# Designing a minibinder against an Ecp2 effector domain protein

A tyrosine on a strand, in a site rich in arginines and other polar residues, marks the binding surface of the target, an Ecp2 effector protein domain-containing protein from Xylariales. All structures and binding changes described here are computational predictions, not experimental observations.

Target sequence: MQPTTLFFAAFTALVAGTTNAAAIQQPRDGARIAQFRVWSASGCSELNQGYFKVEESDVGACNNLTAYVPSPGAKSAMLEQLNYPAAEGCSLDIFTDETCSDGRRALSSLRACEDAPVEEGGDSWGSWQVLCNKPGDV

Starting binder: MEEAEELYQFLKQNSQQNFGFKYFEEQIQQYIQYKQEGEEEAAAEALEEIIEDIEIEYRYLIEHYGEQPENRRQIRILRELIERLKALQ

The two are predicted to dock like this:
């Protein structure tokens, strides 16, 4: 059994910030990690509501989708772009609630459509979060 | 200045159909704020970022979403924005 990679210091300058898509109209802060798009219909085709930009300043914050997508809400989502090296060690998740607590789904495959689940009482994507495990402390 | 204010109002009138437009309208507002504060370097950087972000959406809509009439209207609006914003440089 191989041990995982040894720890080594890496230069990481994660700039803490707020969300940037809908609740946040912040200036660019940090490198762009990813881009994803939402639709108000299943299947990532109809009712295109635009893309959300994911930046290093967004790392760790829970970002509300529900407030920014018109009724009937975000019914599908798709990861459109990952930007390296900024995306290294990062995972992008979407959630059916507004507080990044329920219905978690990874957006990990480019151009793969993720329909909101229907059977669990949530039929819209409600929030998103990017978490990054960069080399170095914290 | 006067043109940036006109672009802001143009976007504001069109933003109700697309979340991305509201994002761009707020970026233009930030550019205007920097110009008003005399922050010329920050204003120039903000303008470049706006153009870059709008070009990303423009290309994405054309490449992946251009068959739908809703997206074609957005493509036309973004093309006009790119031209007018570049004229401010």
């Amino acid at each position: 059994m191989q041990p995982t990679t040894l720890f080594f210091a890496a230069f990481t300058a994660l700039v803490a910030g707020t969300t940037n898509a809908a609740a946040i109209q912040q200036p660019r802060d940090g490198a762009r990690i990813a881009q994803f798009r939402v639709w108000s219909a299943s299947g990532c085709s109809e009712l295109n509501q635009g893309y959300f930009k994911v930046e290093e300043s967004d790392v760790g914050a829970c970002n509300n989708l529900t407030a920014y997508v018109p009724s009937p809400g975000a019914k599908s989502a798709m990861l459109e772009q990952l930007n390296y090296p900024a995306a290294e060690g990062c995972s992008l998740d979407i959630f059916t609630d507004e507080t990044c607590s329920d219905g978690r789904r990874a957006l990990s495959s480019l151009r793969a459509c993720e329909d909101a689940p229907v059977e669990e009482g949530g039929d819209s994507w409600g929030s998103w979060q990017v978490l990054c495990n960069k080399p170095g402390d914290v | 200045m006067e043109e940036a204010e006109e672009l802001y109002q143009f976007l504001k009138q069109n933003s109700q159909q697309n979340f991305g437009f509201k994002y761009f309208e707020e970026q233009i507002q930030q550019y205007i704020q920097y110009k008003q504060e005399g922050e010329e370097e920050a204003a120039a950087e903000a303008l470049e970022e706006i153009i870059e972000d709008i070009e990303i959406e423009y290309r994405y809509l054309i490449e992946h979403y251009g068959e739908q009439p809703e997206n074609r209207r957005q493509i036309r609006i973004l093309r006009e924005l790119i031209e007018r914003l570049k004229a401010l440089q």

That tyrosine is target Tyr51. At the start, the binder's third helix lies against it, pairing Asp53 with target Arg32 and Lys53, and Glu57 with target Arg37. From the second helix, binder Phe19 rests on target Phe52 and Tyr68. Each round makes replacements in the incumbent, the best binder so far.

1. Is replacing glutamate 49 with isoleucine and glutamate 57 with proline likely to improve, impair or maintain binding? It likely impairs it. In the third helix, Ile49 removes a like charge near target Glu55 and touches target Pro27 as well as Arg28. Pro57 still meets target Tyr51 but loses the salt bridge to target Arg37, and the binder shifts. The lost bridge and proline's tendency to disrupt helices are plausible causes, though neither replacement is tested alone.

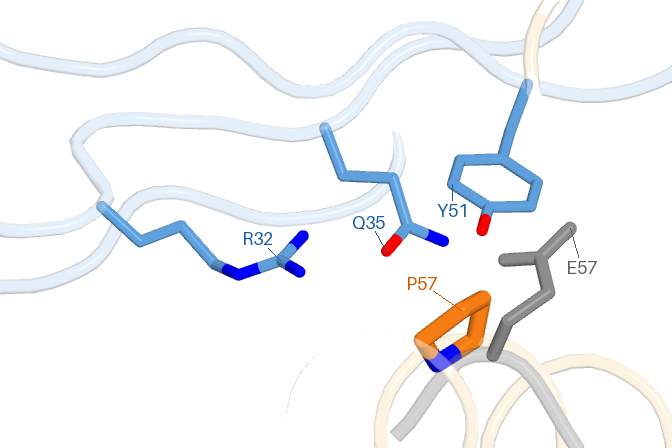
Glutamate 57 to proline, with the old binder overlaid on the new pose, shows the old side chain in gray, the new in orange, and target Arg32, Gln35 and Tyr51 in blue. Here and below, any dashes link polar atoms that lie close in one sampled model; the text goes by what most predictions agree on, which may be fewer bonds.

2. How does the histidine 64 to aspartate variant fare against the incumbent? It is predicted to fare far worse. His64, late in the third helix, lies against target Arg111 and hydrogen-bonds to it. Aspartate might seem a natural partner for arginine, but the variant cannot be placed reliably on the target, so contacts cannot explain the drop.

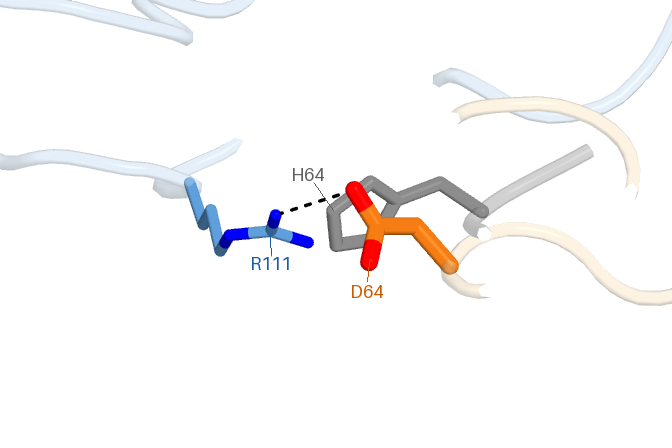
Histidine 64 to aspartate is shown with target Arg111.

3. Can glutamate 49 to glycine with tyrosine 65 to leucine be regarded as beneficial? No, the pair is predicted to be detrimental. Gly49 lets go of target Arg28. Leu65, at the end of the third helix, loses the tyrosine's packing against target Arg37 and Trp39 and its hydrogen bonds to target Glu80 and Arg111. Either loss could matter, as could glycine's flexibility within a helix.

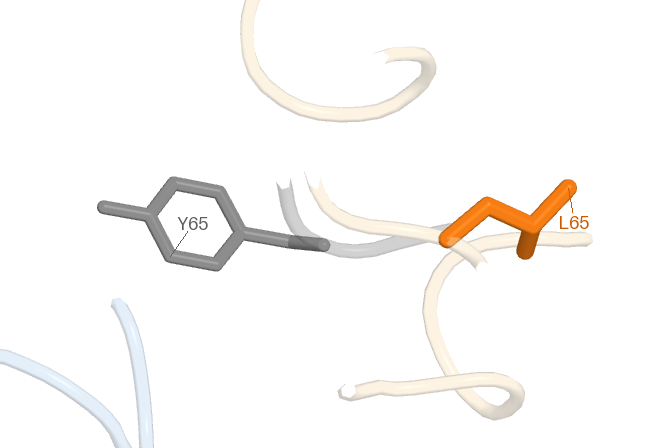
Tyrosine 65 to leucine is shown with the old binder overlaid on the new pose and no target residue near enough to draw.

4. Do asparagine 18 to serine, phenylalanine 19 to alanine and glycine 20 to glutamine make a stronger binder? Yes, it is predicted to be stronger, and it becomes the incumbent. At the entry to the second helix, Ala19 gives up the ring's contacts with target Phe52 and Tyr68 but meets target Val69 and, like Ser18, target Gln49. Where glycine only grazed the site, Gln20 pairs backbones with target Gln49, lies along target Gly50 and Tyr51, and hydrogen-bonds to the latter's backbone. The binder shifts, perhaps because less bulk lets it approach this strand, but credit belongs to the group.

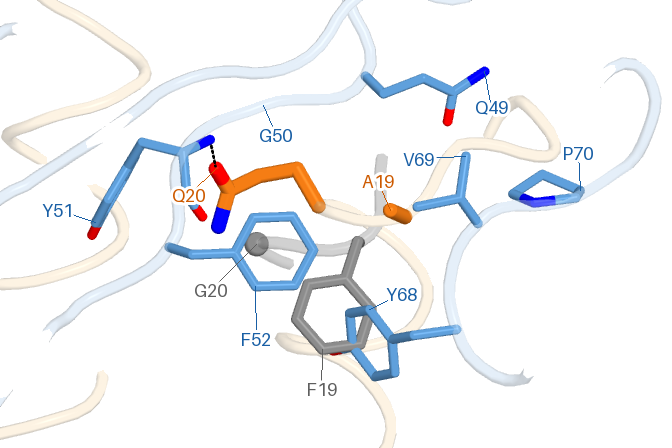
Phenylalanine 19 to alanine and glycine 20 to glutamine appear with target Gln49, Gly50, Tyr51, Phe52, Tyr68 and Val69.

5. Do serine 18 to valine, glutamate 52 to isoleucine and tyrosine 65 to alanine reduce binding? No, predicted binding holds, and the incumbent stays. Val18 keeps the loop against target Gln49, and position 52 has no lasting contact either way. Ala65 loses the tyrosine's current partners, target Trp39, Ser45 and Asn48. New contacts from binder Lys22 and Glu26 to target Tyr68 may compensate.

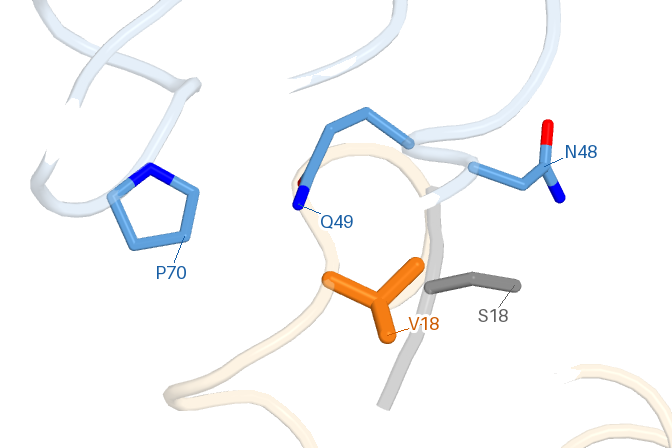
Serine 18 to valine is shown with target Asn48, Gln49 and Pro70.

6. Does the tyrosine 65 to phenylalanine variant outperform the incumbent? No, it underperforms in the prediction. Removing the hydroxyl ends the hydrogen bonds to target Trp39 and the backbone of target Ser45, and the ring leaves target Asn48. The hydroxyl seems to hold this side chain in place, although round 5 suggests its loss is tolerable alongside other changes.

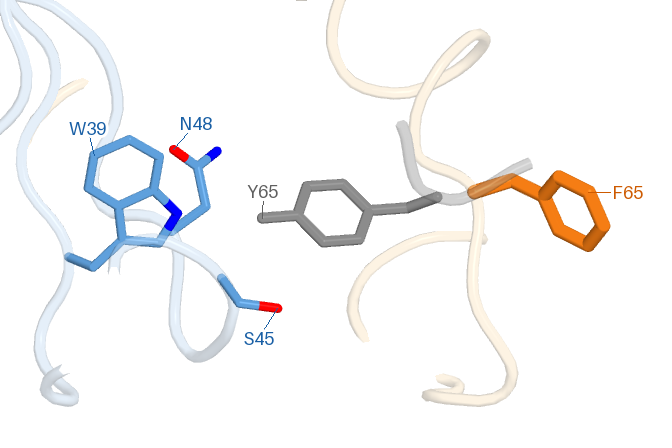
Tyrosine 65 to phenylalanine is shown with target Trp39, Ser45 and Asn48.

7. Are glutamine 20 to tyrosine, glutamate 39 to leucine and glutamate 57 to glutamine likely to improve, impair or maintain binding? They likely impair it greatly. Tyr20 keeps the backbone pairing with target Gln49 but loses hold of target Tyr51. Gln57 reduces the salt bridge with target Arg37 to a hydrogen bond, while loop position 39 stays out of contact. As in round 1, the missing charge is a suspect, but it is not isolated.

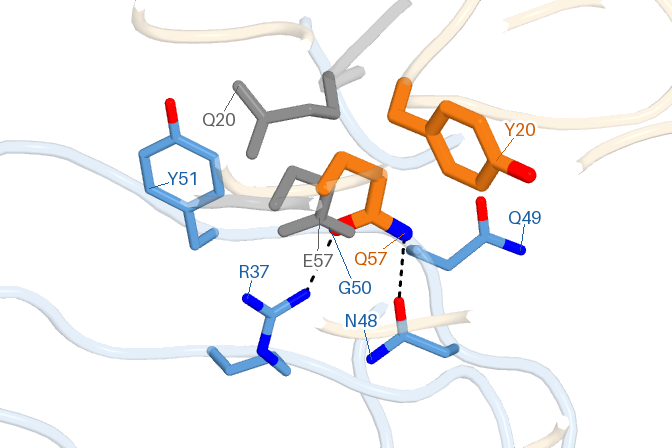
Glutamine 20 to tyrosine and glutamate 57 to glutamine appear with target Arg37, Asn48, Gln49, Gly50 and Tyr51.

8. How does glutamate 45 to methionine with tyrosine 65 to phenylalanine fare? It is predicted to fare worse than the incumbent. In the third helix, Glu45 rests on target Pro27, whereas Met45 only brushes target Ile24. Phe65 again loses the tyrosine's contacts, which by round 6 could be enough to explain the decline.

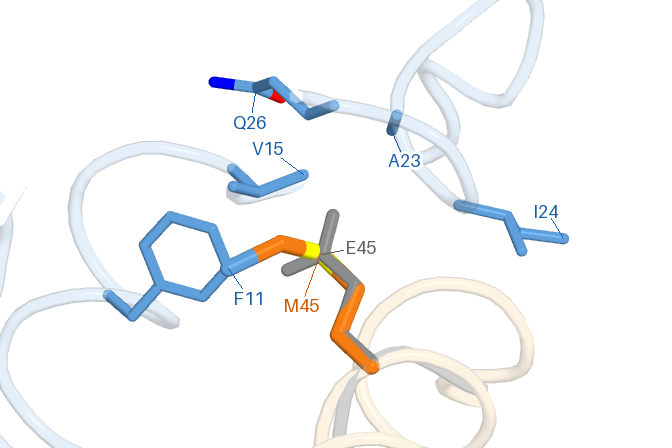
Glutamate 45 to methionine, with the old binder overlaid on the new pose, appears near target Ala23, Ile24 and Gln26.

9. Can glutamate 52 to aspartate be regarded as beneficial? No, it is predicted to be inconsequential and is not kept. The binder shifts, but neither acid holds a stable contact from this third-helix position, so side-chain length probably matters little.

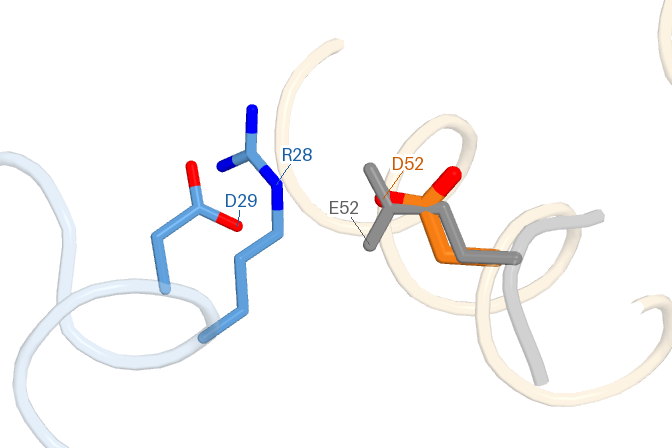
Glutamate 52 to aspartate is shown with target Arg28 and Asp29.

10. Is the alanine 42 to tyrosine variant a stronger binder? Yes, it is modelled as stronger and becomes the incumbent. Ala42, early in the third helix, scarcely reaches target Pro27. Tyr42 lies against target Gln26 and Pro27 and hydrogen-bonds to the glutamine. A large ring with a polar tip appears well suited to this loop.

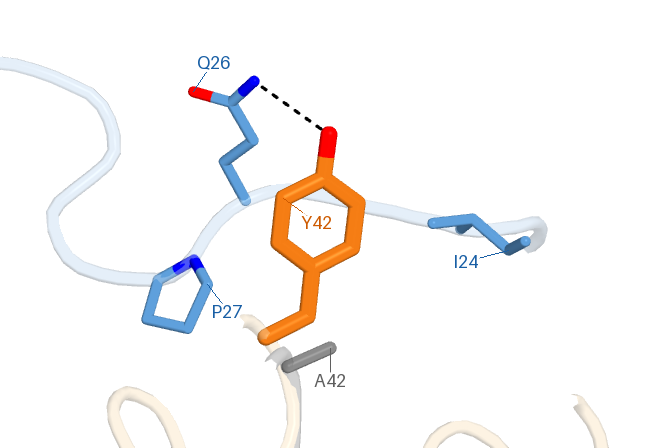
Alanine 42 to tyrosine is shown with target Ile24, Gln26 and Pro27.

11. Does glutamate 26 to aspartate reduce binding? No, computed binding holds, and the incumbent stays. The shorter second-helix side chain loses its hydrogen bond and packing with target Tyr68, and the shifted binder sheds some contacts with target Gln26, Pro27 and Arg28. The contacts do not explain why this costs so little.

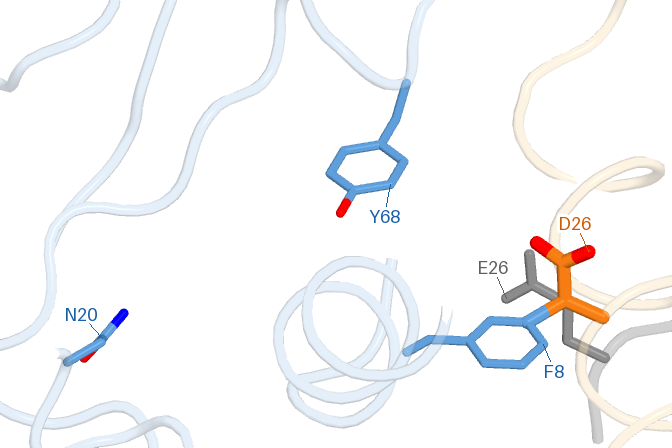
Glutamate 26 to aspartate is shown with target Phe8, Asn20 and Tyr68.

12. Does glutamate 26 to aspartate with glutamate 70 to arginine outperform the incumbent? No, they are predicted to perform alike, and the pair is dropped. Asp26 again loses target Tyr68. In the fourth helix, Arg70 forms a salt bridge with target Glu46 where glutamate had no partner, yet it brings no evident gain.

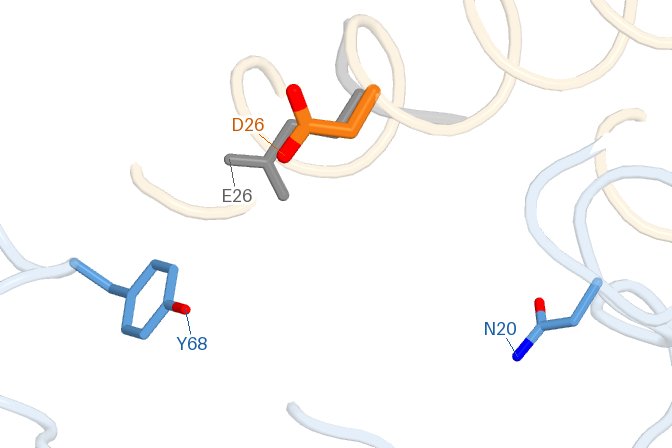
Glutamate 26 to aspartate is shown with target Asn20 and Tyr68.

13. Are tyrosine 23 to leucine and aspartate 53 to tryptophan likely to improve, impair or maintain binding? They likely maintain it, leaving the incumbent in place. Position 23, in the second helix, trades its hydrogen bond and packing with target Lys53 for nonpolar contact with target Phe52 and Tyr68. Trp53 keeps the backbone hydrogen bond to target Tyr51 and leans on that residue and target Lys53, but forfeits the salt bridges to target Arg32 and Lys53. A gain and a loss may cancel.

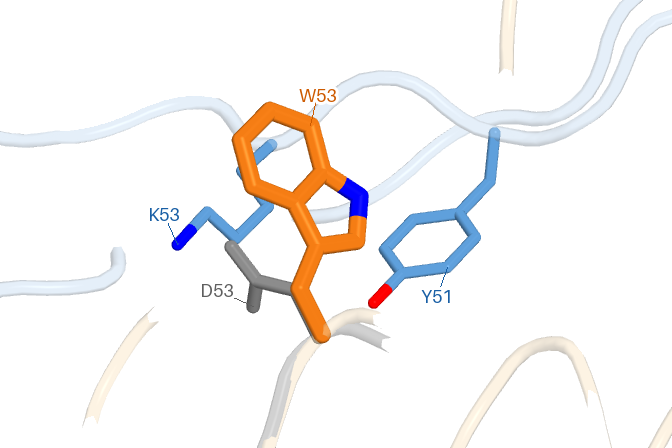
Aspartate 53 to tryptophan, with the old binder overlaid on the new pose, appears beside target Tyr51 and Lys53.

14. How does tyrosine 23 to leucine with glutamate 70 to arginine fare? It is predicted to fare better and becomes the incumbent. Leu23 again leaves target Lys53 for the rings of target Phe52 and Tyr68, this time with binder Asp53 retained. Arg70 merely grazes target Leu47. Together with round 12, this points toward leucine, although it is never tested alone.

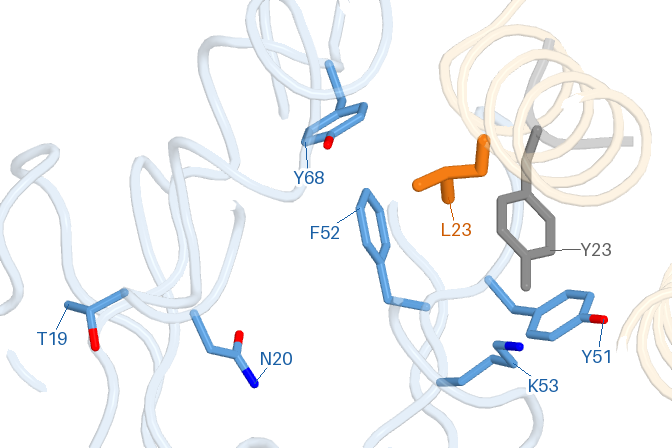
Tyrosine 23 to leucine is shown with target Tyr51, Phe52, Lys53 and Tyr68.

15. Can alanine 19 to leucine, isoleucine 32 to arginine and glutamate 49 to phenylalanine be regarded as beneficial? No, they are predicted to be severely detrimental. Leu19 loses alanine's backbone pairing with target Gln49 and its contact with target Val69. Phe49 stays against target Arg28 but loses a salt bridge to target Lys53. Position 32, in the second helix, engages the target in neither form. Crowding, lost charge or a disturbed binder fold could each contribute.

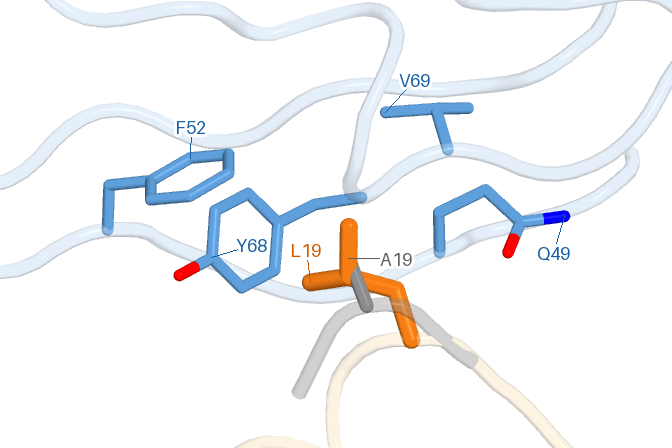
Alanine 19 to leucine is shown with target Gln49, Phe52, Tyr68 and Val69.

16. Do glutamine 16 to histidine, isoleucine 56 to threonine and leucine 78 to tyrosine make a stronger binder? No, it is expected to bind about as well and is not kept. Position 16 still only skims target Pro70, Thr56 rests on target Tyr51 as isoleucine does, and position 78 remains out of contact. The largely preserved interface fits the result.

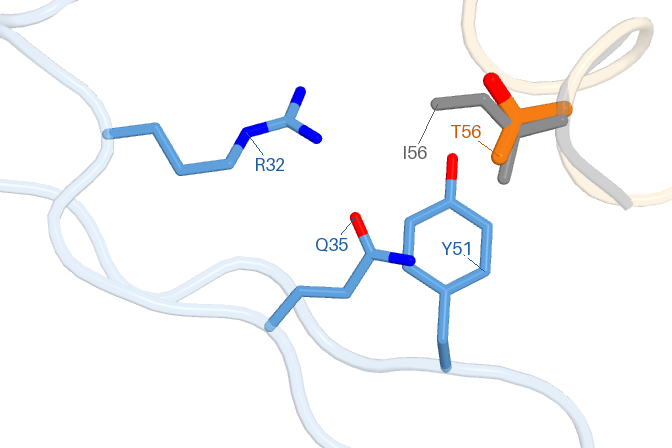
Isoleucine 56 to threonine is shown with target Arg32, Gln35 and Tyr51.

The best design is the incumbent from round 14, carrying Ser18, Ala19, Gln20, Leu23, Tyr42 and Arg70. It is predicted to bind far better than the start, with a confidently modelled interface.

Final binder: MEEAEELYQFLKQNSQQSAQFKLFEEQIQQYIQYKQEGEEEYAAEALEEIIEDIEIEYRYLIEHYGEQPRNRRQIRILRELIERLKALQ

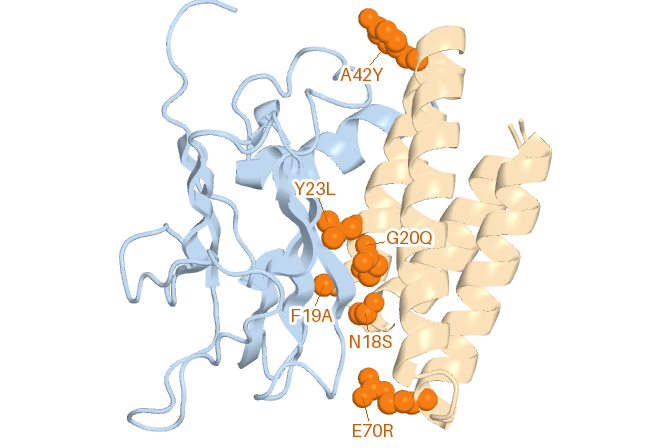
The final complex shows the target in pale blue and the binder in pale orange, with side chains that differ from the start as orange spheres.

The predictions favor a binder whose second helix sits close to the target strand from Gln49 to Phe52. That means a small residue at binder position 19, glutamine at 20 to reach the backbone of target Tyr51, and leucine at 23 against target Phe52 and Tyr68, all preferences inferred from grouped replacements. Along the third helix, they appear to favor acids at 53 and 57, facing target Arg32, Lys53 and Arg37. Single replacements support tyrosine at 42, against target Gln26 and Pro27, and tyrosine over phenylalanine at 65, near target Trp39 and Ser45.

Binder positions 26, 52 and 56 tolerate the replacements tried. The predictions disfavor aspartate at 64 in the starting design, as well as combinations that enlarge residues 19 or 20, remove the acid at 49 or 57, or put proline or glycine in the third helix.